Researcher: The target is the bicarbonate transport ATP-binding protein CmpC, from bacteria: MNDRIDSHAGAQTAHHGNDTPRAKSSDTMIAIEGVSKRYGEFQALERVDMDIARGEFVVLLGASGCGKSTLLNLITGFDAPTTGRIRVNDREVKGIDPHCGMVFQQYALFPWLSVLDNVAFGLKMKGIDKTTRYATARRYIDMVGLKGFEDRYPKALSGGMRQRVSIARVLANDPDVILLDEPFAALDAMTRQVLQEELLQIYQKSGKTIVFITHSIDEALMLSTRMVIMSARPGRVACDLTNDLPMPRDAQVQLSPRYNELKSQIWNTVQTEVMRSLESQAA

The starting minibinder is: MSLEERIERLERSMQRSFRRMWLRVLRFNQRLLEEAERNPDYWESREFFRAKRKFERAVDKFSRRYGRDEKKLKKLRRRLERELRR

Predicted structure:
Amino acid sequence: MNDRIDSHAGAQTAHHGNDTPRAKSSDTMIAIEGVSKRYGEFQALERVDMDIARGEFVVLLGASGCGKSTLLNLITGFDAPTTGRIRVNDREVKGIDPHCGMVFQQYALFPWLSVLDNVAFGLKMKGIDKTTRYATARRYIDMVGLKGFEDRYPKALSGGMRQRVSIARVLANDPDVILLDEPFAALDAMTRQVLQEELLQIYQKSGKTIVFITHSIDEALMLSTRMVIMSARPGRVACDLTNDLPMPRDAQVQLSPRYNELKSQIWNTVQTEVMRSLESQAA
Amino acid sequence: MSLEERIERLERSMQRSFRRMWLRVLRFNQRLLEEAERNPDYWESREFFRAKRKFERAVDKFSRRYGRDEKKLKKLRRRLERELRR
Repeated sequence: MNDRIDSHAGAQTAHHGNDTPRAKSSDTMIAIEGVSKRYGEFQALERVDMDIARGEFVVLLGASGCGKSTLLNLITGFDAPTTGRIRVNDREVKGIDPHCGMVFQQYALFPWLSVLDNVAFGLKMKGIDKTTRYATARRYIDMVGLKGFEDRYPKALSGGMRQRVSIARVLANDPDVILLDEPFAALDAMTRQVLQEELLQIYQKSGKTIVFITHSIDEALMLSTRMVIMSARPGRVACDLTNDLPMPRDAQVQLSPRYNELKSQIWNTVQTEVMRSLESQAA
Repeated sequence: MSLEERIERLERSMQRSFRRMWLRVLRFNQRLLEEAERNPDYWESREFFRAKRKFERAVDKFSRRYGRDEKKLKKLRRRLERELRR
């Protein structure tokens, strides 16, 4: 799920708070400052300004090709912006940095390693001794509900269990930011709902900052504290909304009038940006 | 050179070597998946176990070196903190 390097998307214009430099605060975890990205003649991101505070669960929404994965790759340091800069935990992203832990997030489980060894792998790469890294890994395996599965290999796990191992792997590295790129896209609706609920519980227990890419409006509403809609060709922030749905996010919230109001608003915004992108292509 | 310069130089060196090793890990995984696709019995083959052992030895060596560099970096940072307090 997380080993894919998506190429490019574009956006038309940023609609929220992007025309003036934002003052940094000590509560900002990710600062995206005037970022563009170009691949030859293709402009994947035009100008993105966005601050993500510590402890936010931000969902990036948009049509395929709108630059969501491009932006994620810039945040991780796998790629560099053409203009502008990104800072994570007040440090400028200048490439892959093991101290942020983000590099350990966007790849499939290694099939030749046990659950324990997969979860501990990033700690091993950071030179953490075996006793310490295994103790840490076991703690996070337990947290995601897989106590007793430490010696299993990925092929012996369901898709949902593999996703839980991936989450444990990320958390065991104690990253400042958790990055998830459509982590549940290949799952049936019931399994997806169960894992969404588990992810939200993990978020609430850990207090980490999360950036979550999806095209599912329901996922965005049920999980996020903030929703950012990306337009395409080139990618930019079209809309940036606080998600004011109450916690806990349960069936009562999902059936509420406010939920439907937000869902309609998001749907209309996404449709508008899709139509704008198609019209720009035709011109 | 100053302690600040020594720290920065070590940090950059560690980041470059980490990036190089991490890319080797991802390429190794991709190669194994491609081999398994061509050979259904690959995961039980001599070739796989030989490749796995060689690769694991390389990761272990890297891990030990990186761990030593982390300890060195930590000592340099403590020394700098003491000197700035004087």

Where do they meet?

Modeller: The binder's two helices cover target loops bearing I96, P98 and Y107 to W112, plus a target helix bearing F121 to K126. All structures and binding changes here are computed, not measured.

Researcher: Would R19S+L33F be preferred over the starting design?

Modeller: Yes, it is predicted to bind better and becomes the baseline. S19 keeps arginine's contact with target I96 and adds a hydrogen bond to its backbone. F33 rests against target A108 and P111, where leucine only grazed P111. Either mutation could be responsible.

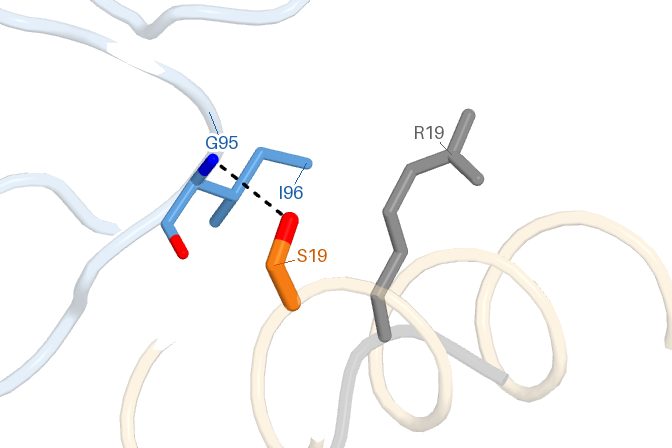
R19S beside target G95 and I96, with the old side chain gray, the new orange and target residues blue. The close-ups each come from a single predicted structure, whose polar contacts are dashed; the text follows the consensus of the predictions, so the two can differ.

Researcher: Does F28V+N29E damage the interface?

Modeller: Yes, predicted binding suffers badly. The smaller V28 loses target F110 and W112, while E29 loses target Y107 and asparagine's hydrogen bond to the target A108 backbone. Both mutations may contribute.

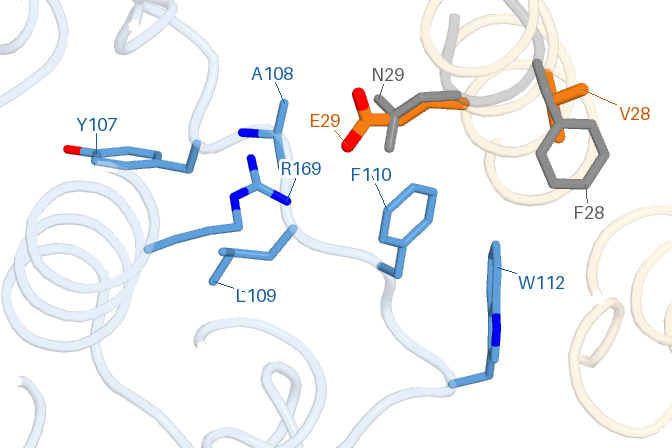
F28V+N29E near target Y107, A108, F110 and W112.

Researcher: Does L23V+F33V strengthen, weaken or preserve binding?

Modeller: Weakens, by this estimate. V23 loses target F78 and only skims I96, while V33 gives up target A108 and P111. Valine may be too short at one or both positions.

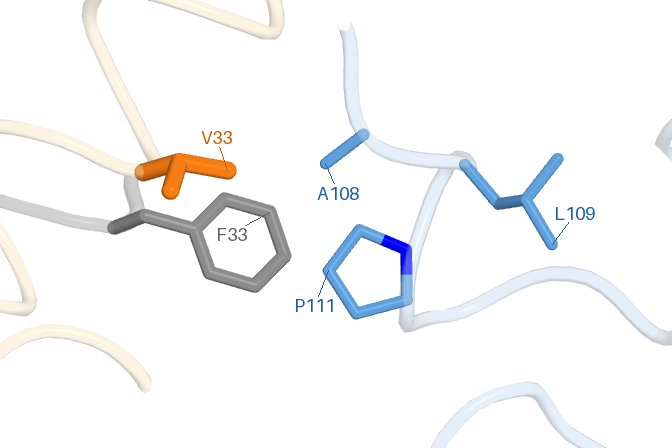
F33V near target A108, L109 and P111.

Researcher: Would F18H+F55L be preferred over the baseline?

Modeller: No, neither is predicted to bind better, so the baseline stays. H18 retains target P98 and M125 and hydrogen-bonds to the I96 backbone. L55 loses phenylalanine's contacts with target F110 and F121. The gain and loss may cancel.

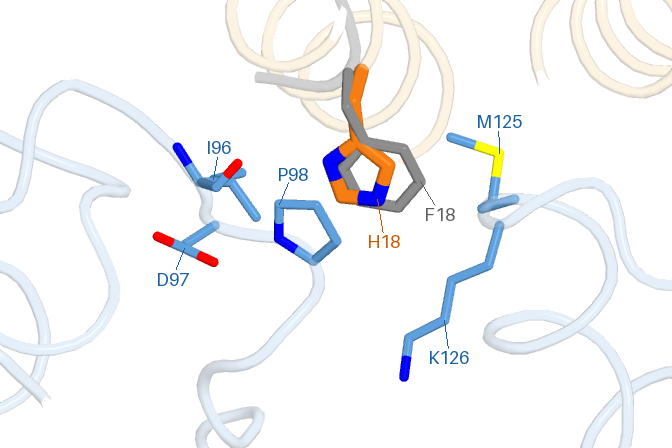
F18H near target I96, P98 and M125.

Researcher: Is F18I+S19P harmful to the interface?

Modeller: Yes, modelled binding falls sharply. I18 trades target P98 and M125 for K126. P19 meets target P98 but loses serine's hydrogen bond to I96. Proline may also distort the first helix, though its effect isn't isolated.

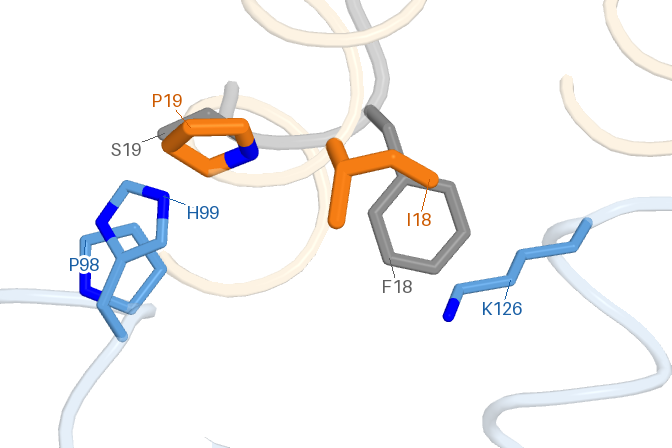
F18I+S19P near target P98 and K126, with the old binder laid onto the new pose.

Researcher: What is your best estimate for F18W?

Modeller: It strengthens predicted binding and joins R19S+L33F in the baseline. Tryptophan keeps target P98 and M125 and also reaches I96, D97 and K126. Its larger ring system probably bridges the target's loop and helix more fully. Binder Q15 also gains a hydrogen bond to the target K94 backbone.

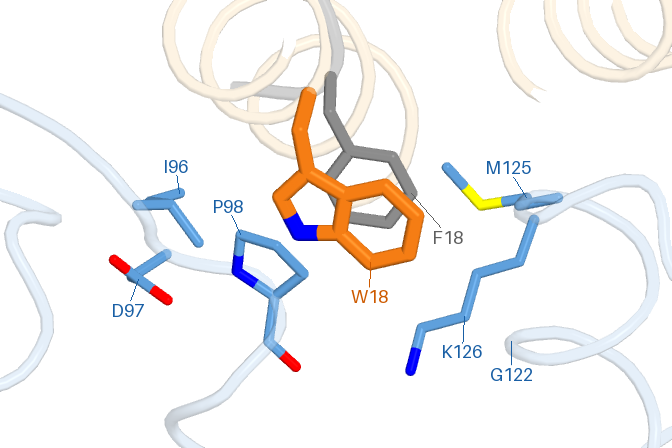
F18W among target I96, D97, P98, M125 and K126.

Researcher: Would N29E+Y66F engage the target better than this baseline?

Modeller: No, the baseline is predicted to bind far better. F66 still lies against target K126, but E29 loses target F110 and the A108 hydrogen bond. Unlike asparagine, charged glutamate cannot donate a side-chain hydrogen bond. Both designs containing it fare poorly, making it the likelier cause, although it never appears alone.

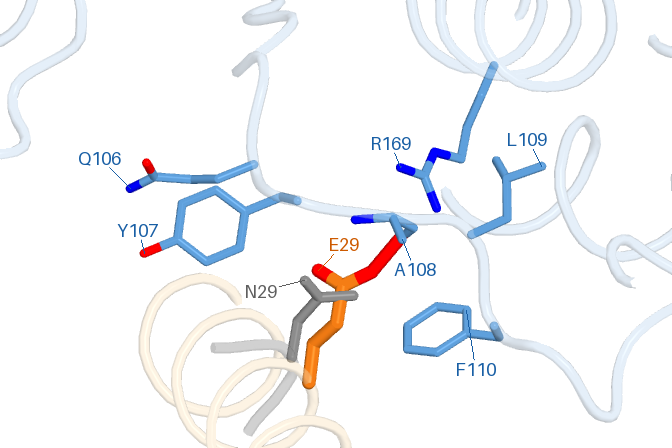
N29E near target Y107, A108 and F110.

Researcher: Can you tell me whether Q15I damages the interface?

Modeller: Binding is expected to hold, and the baseline stays. Glutamine hydrogen-bonds to the target backbone at K94, G95 and I96, whereas isoleucine merely brushes I96 to P98. Those bonds apparently add little, perhaps because water can replace them.

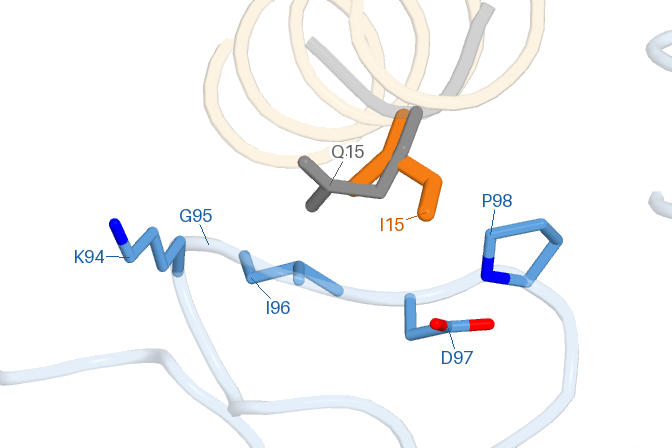
Q15I beside target K94 to P98.

Researcher: Does F62D strengthen, weaken or preserve binding?

Modeller: Weakens it greatly, by this prediction. Phenylalanine sits against target M125, while aspartate makes no lasting contact. Binder S19 also loses its packing against target G95 and I96. A charge probably suits the nonpolar surroundings of that methionine poorly.

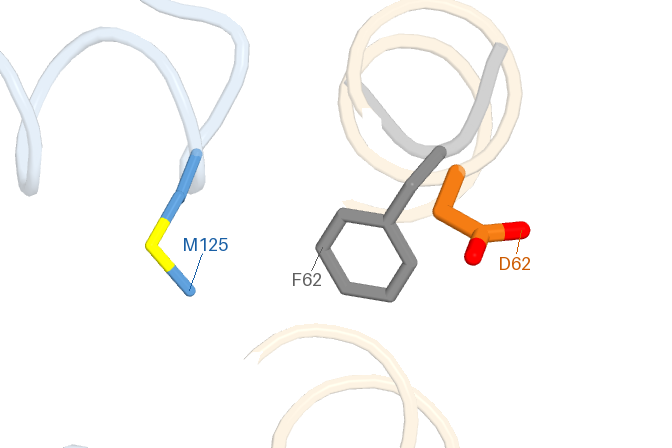
F62D near target M125.

Researcher: Would E8D be preferred over the baseline?

Modeller: No, predicted binding is about equal, so E8 stays. Neither acidic side chain steadily touches the target, so shortening it plausibly changes little.

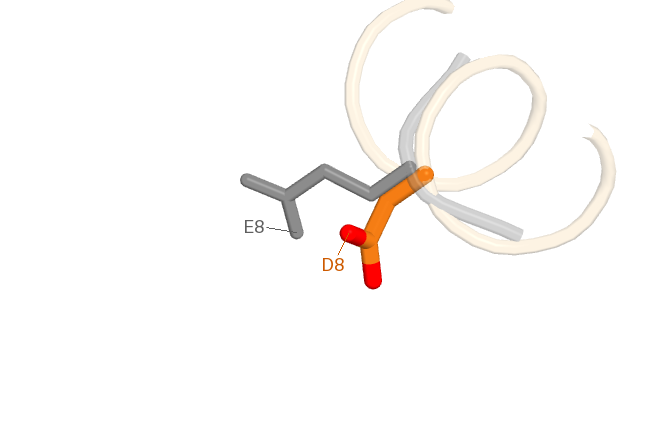
E8D, with no target residue close enough to draw.

Researcher: Does Q15R hurt the interface?

Modeller: No, modelled binding holds, though the mutation isn't kept. Arginine replaces glutamine's hydrogen bonds with glancing contact at target I96 and D97. As with isoleucine, those bonds seem dispensable.

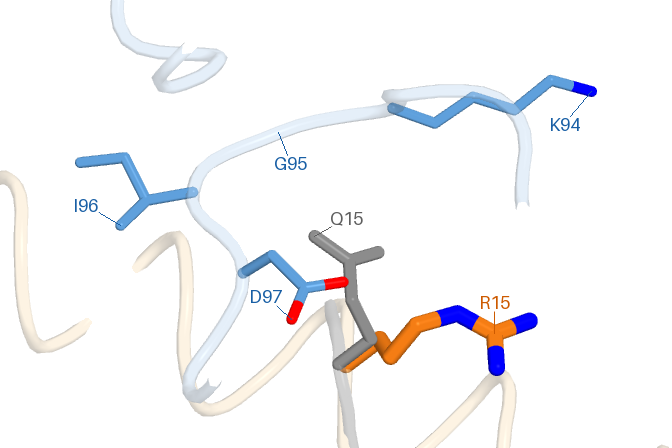
Q15R beside target K94 to D97.

Researcher: How do you expect W18K+F28W to affect binding?

Modeller: I expect it to weaken greatly. K18 only grazes target D97 and P98, losing I96, M125 and K126. W28 keeps target W112 but loses F110. Exchanging the broad ring at binder position 18 for a flexible, charged chain is a plausible cause, but F28W may share the blame.

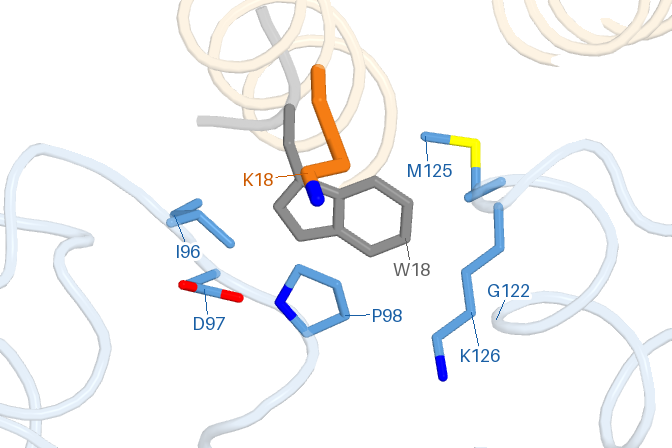
W18K among target I96, D97, P98, M125 and K126.

Researcher: Would Y66D be favored over the baseline?

Modeller: No, the baseline binds far better in the prediction. Tyrosine lies along target K126, which aspartate scarcely reaches, and binder W18 loses target I96. A ring against lysine's hydrocarbon stem seems more useful here than a short side chain of opposite charge.

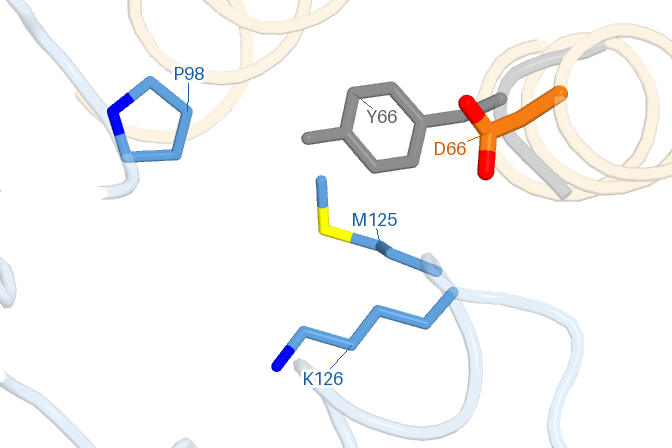
Y66D near target P98, M125 and K126.

Researcher: Does S63G damage the interface?

Modeller: No, predicted binding holds, leaving the baseline unchanged. Glycine loses serine's hydrogen bond to the target K124 backbone and only lightly touches K124 to G127. Binder V59 gains contact with target K124, which may compensate.

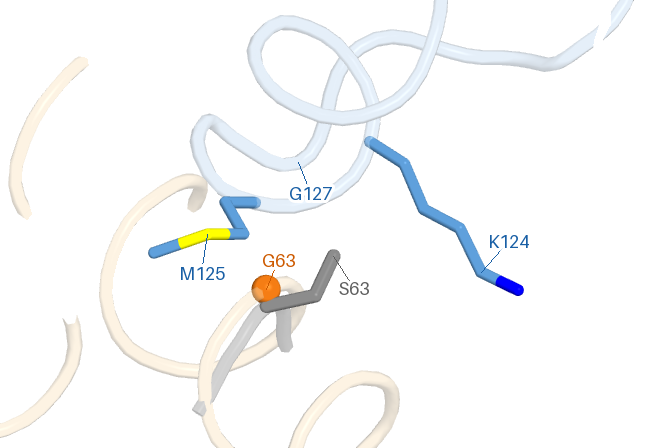
S63G near target K124, M125 and G127.

Researcher: Does L23W+L26F strengthen, weaken or preserve binding?

Modeller: Preserves it, by this estimate, and the leucines stay. W23 covers target F78 and I96 as leucine did. F26 keeps target F104 and Y107 while exchanging F78 for Q106. There seems to be room for larger rings, without a net benefit.

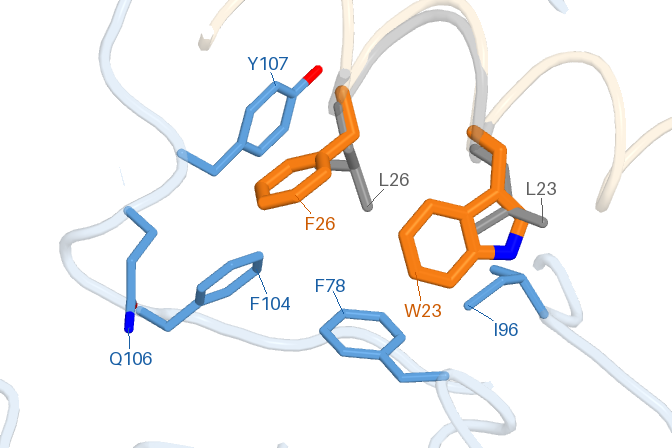
L23W+L26F near target F78, I96, F104, Q106 and Y107.

Researcher: Which design is best overall?

Modeller: F18W+R19S+L33F, predicted to bind far better than the start, with a confidently modelled interface: MSLEERIERLERSMQRSWSRMWLRVLRFNQRLFEEAERNPDYWESREFFRAKRKFERAVDKFSRRYGRDEKKLKKLRRRLERELRR

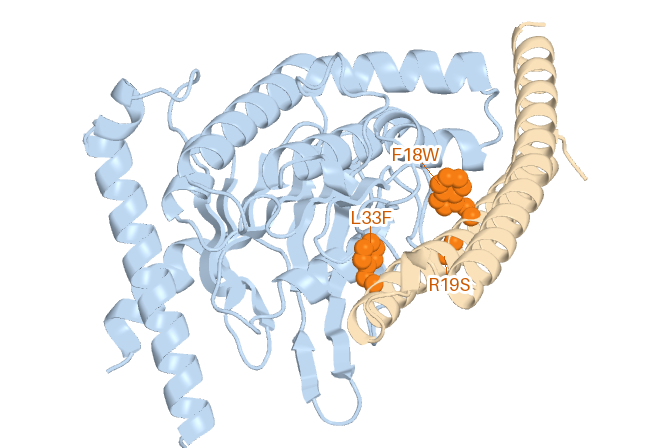
The final complex, with the target pale blue, the binder pale orange and side chains differing from the start as orange spheres.

Researcher: What does this target want from a binder?

Modeller: The predictions favor broad nonpolar and aromatic coverage. The clearest evidence is for binder W18 spanning target I96, P98 and M125, binder F62 against target M125, and binder Y66 along target K126.

Paired mutations suggest, less firmly, keeping binder F28 against target F110 and W112, binder F33 against target A108 and P111, and the neutral, polar S19 and N29 for hydrogen bonds to the target backbone. Binder positions 8, 15 and 63 tolerate the replacements tried, and 23 and 26 together accept larger rings.

The predictions disfavor aspartate at binder position 62 or 66. From paired mutations only, they also argue against lysine or isoleucine at 18, proline at 19, glutamate at 29, and shrinking 23, 28 or 33 to valine.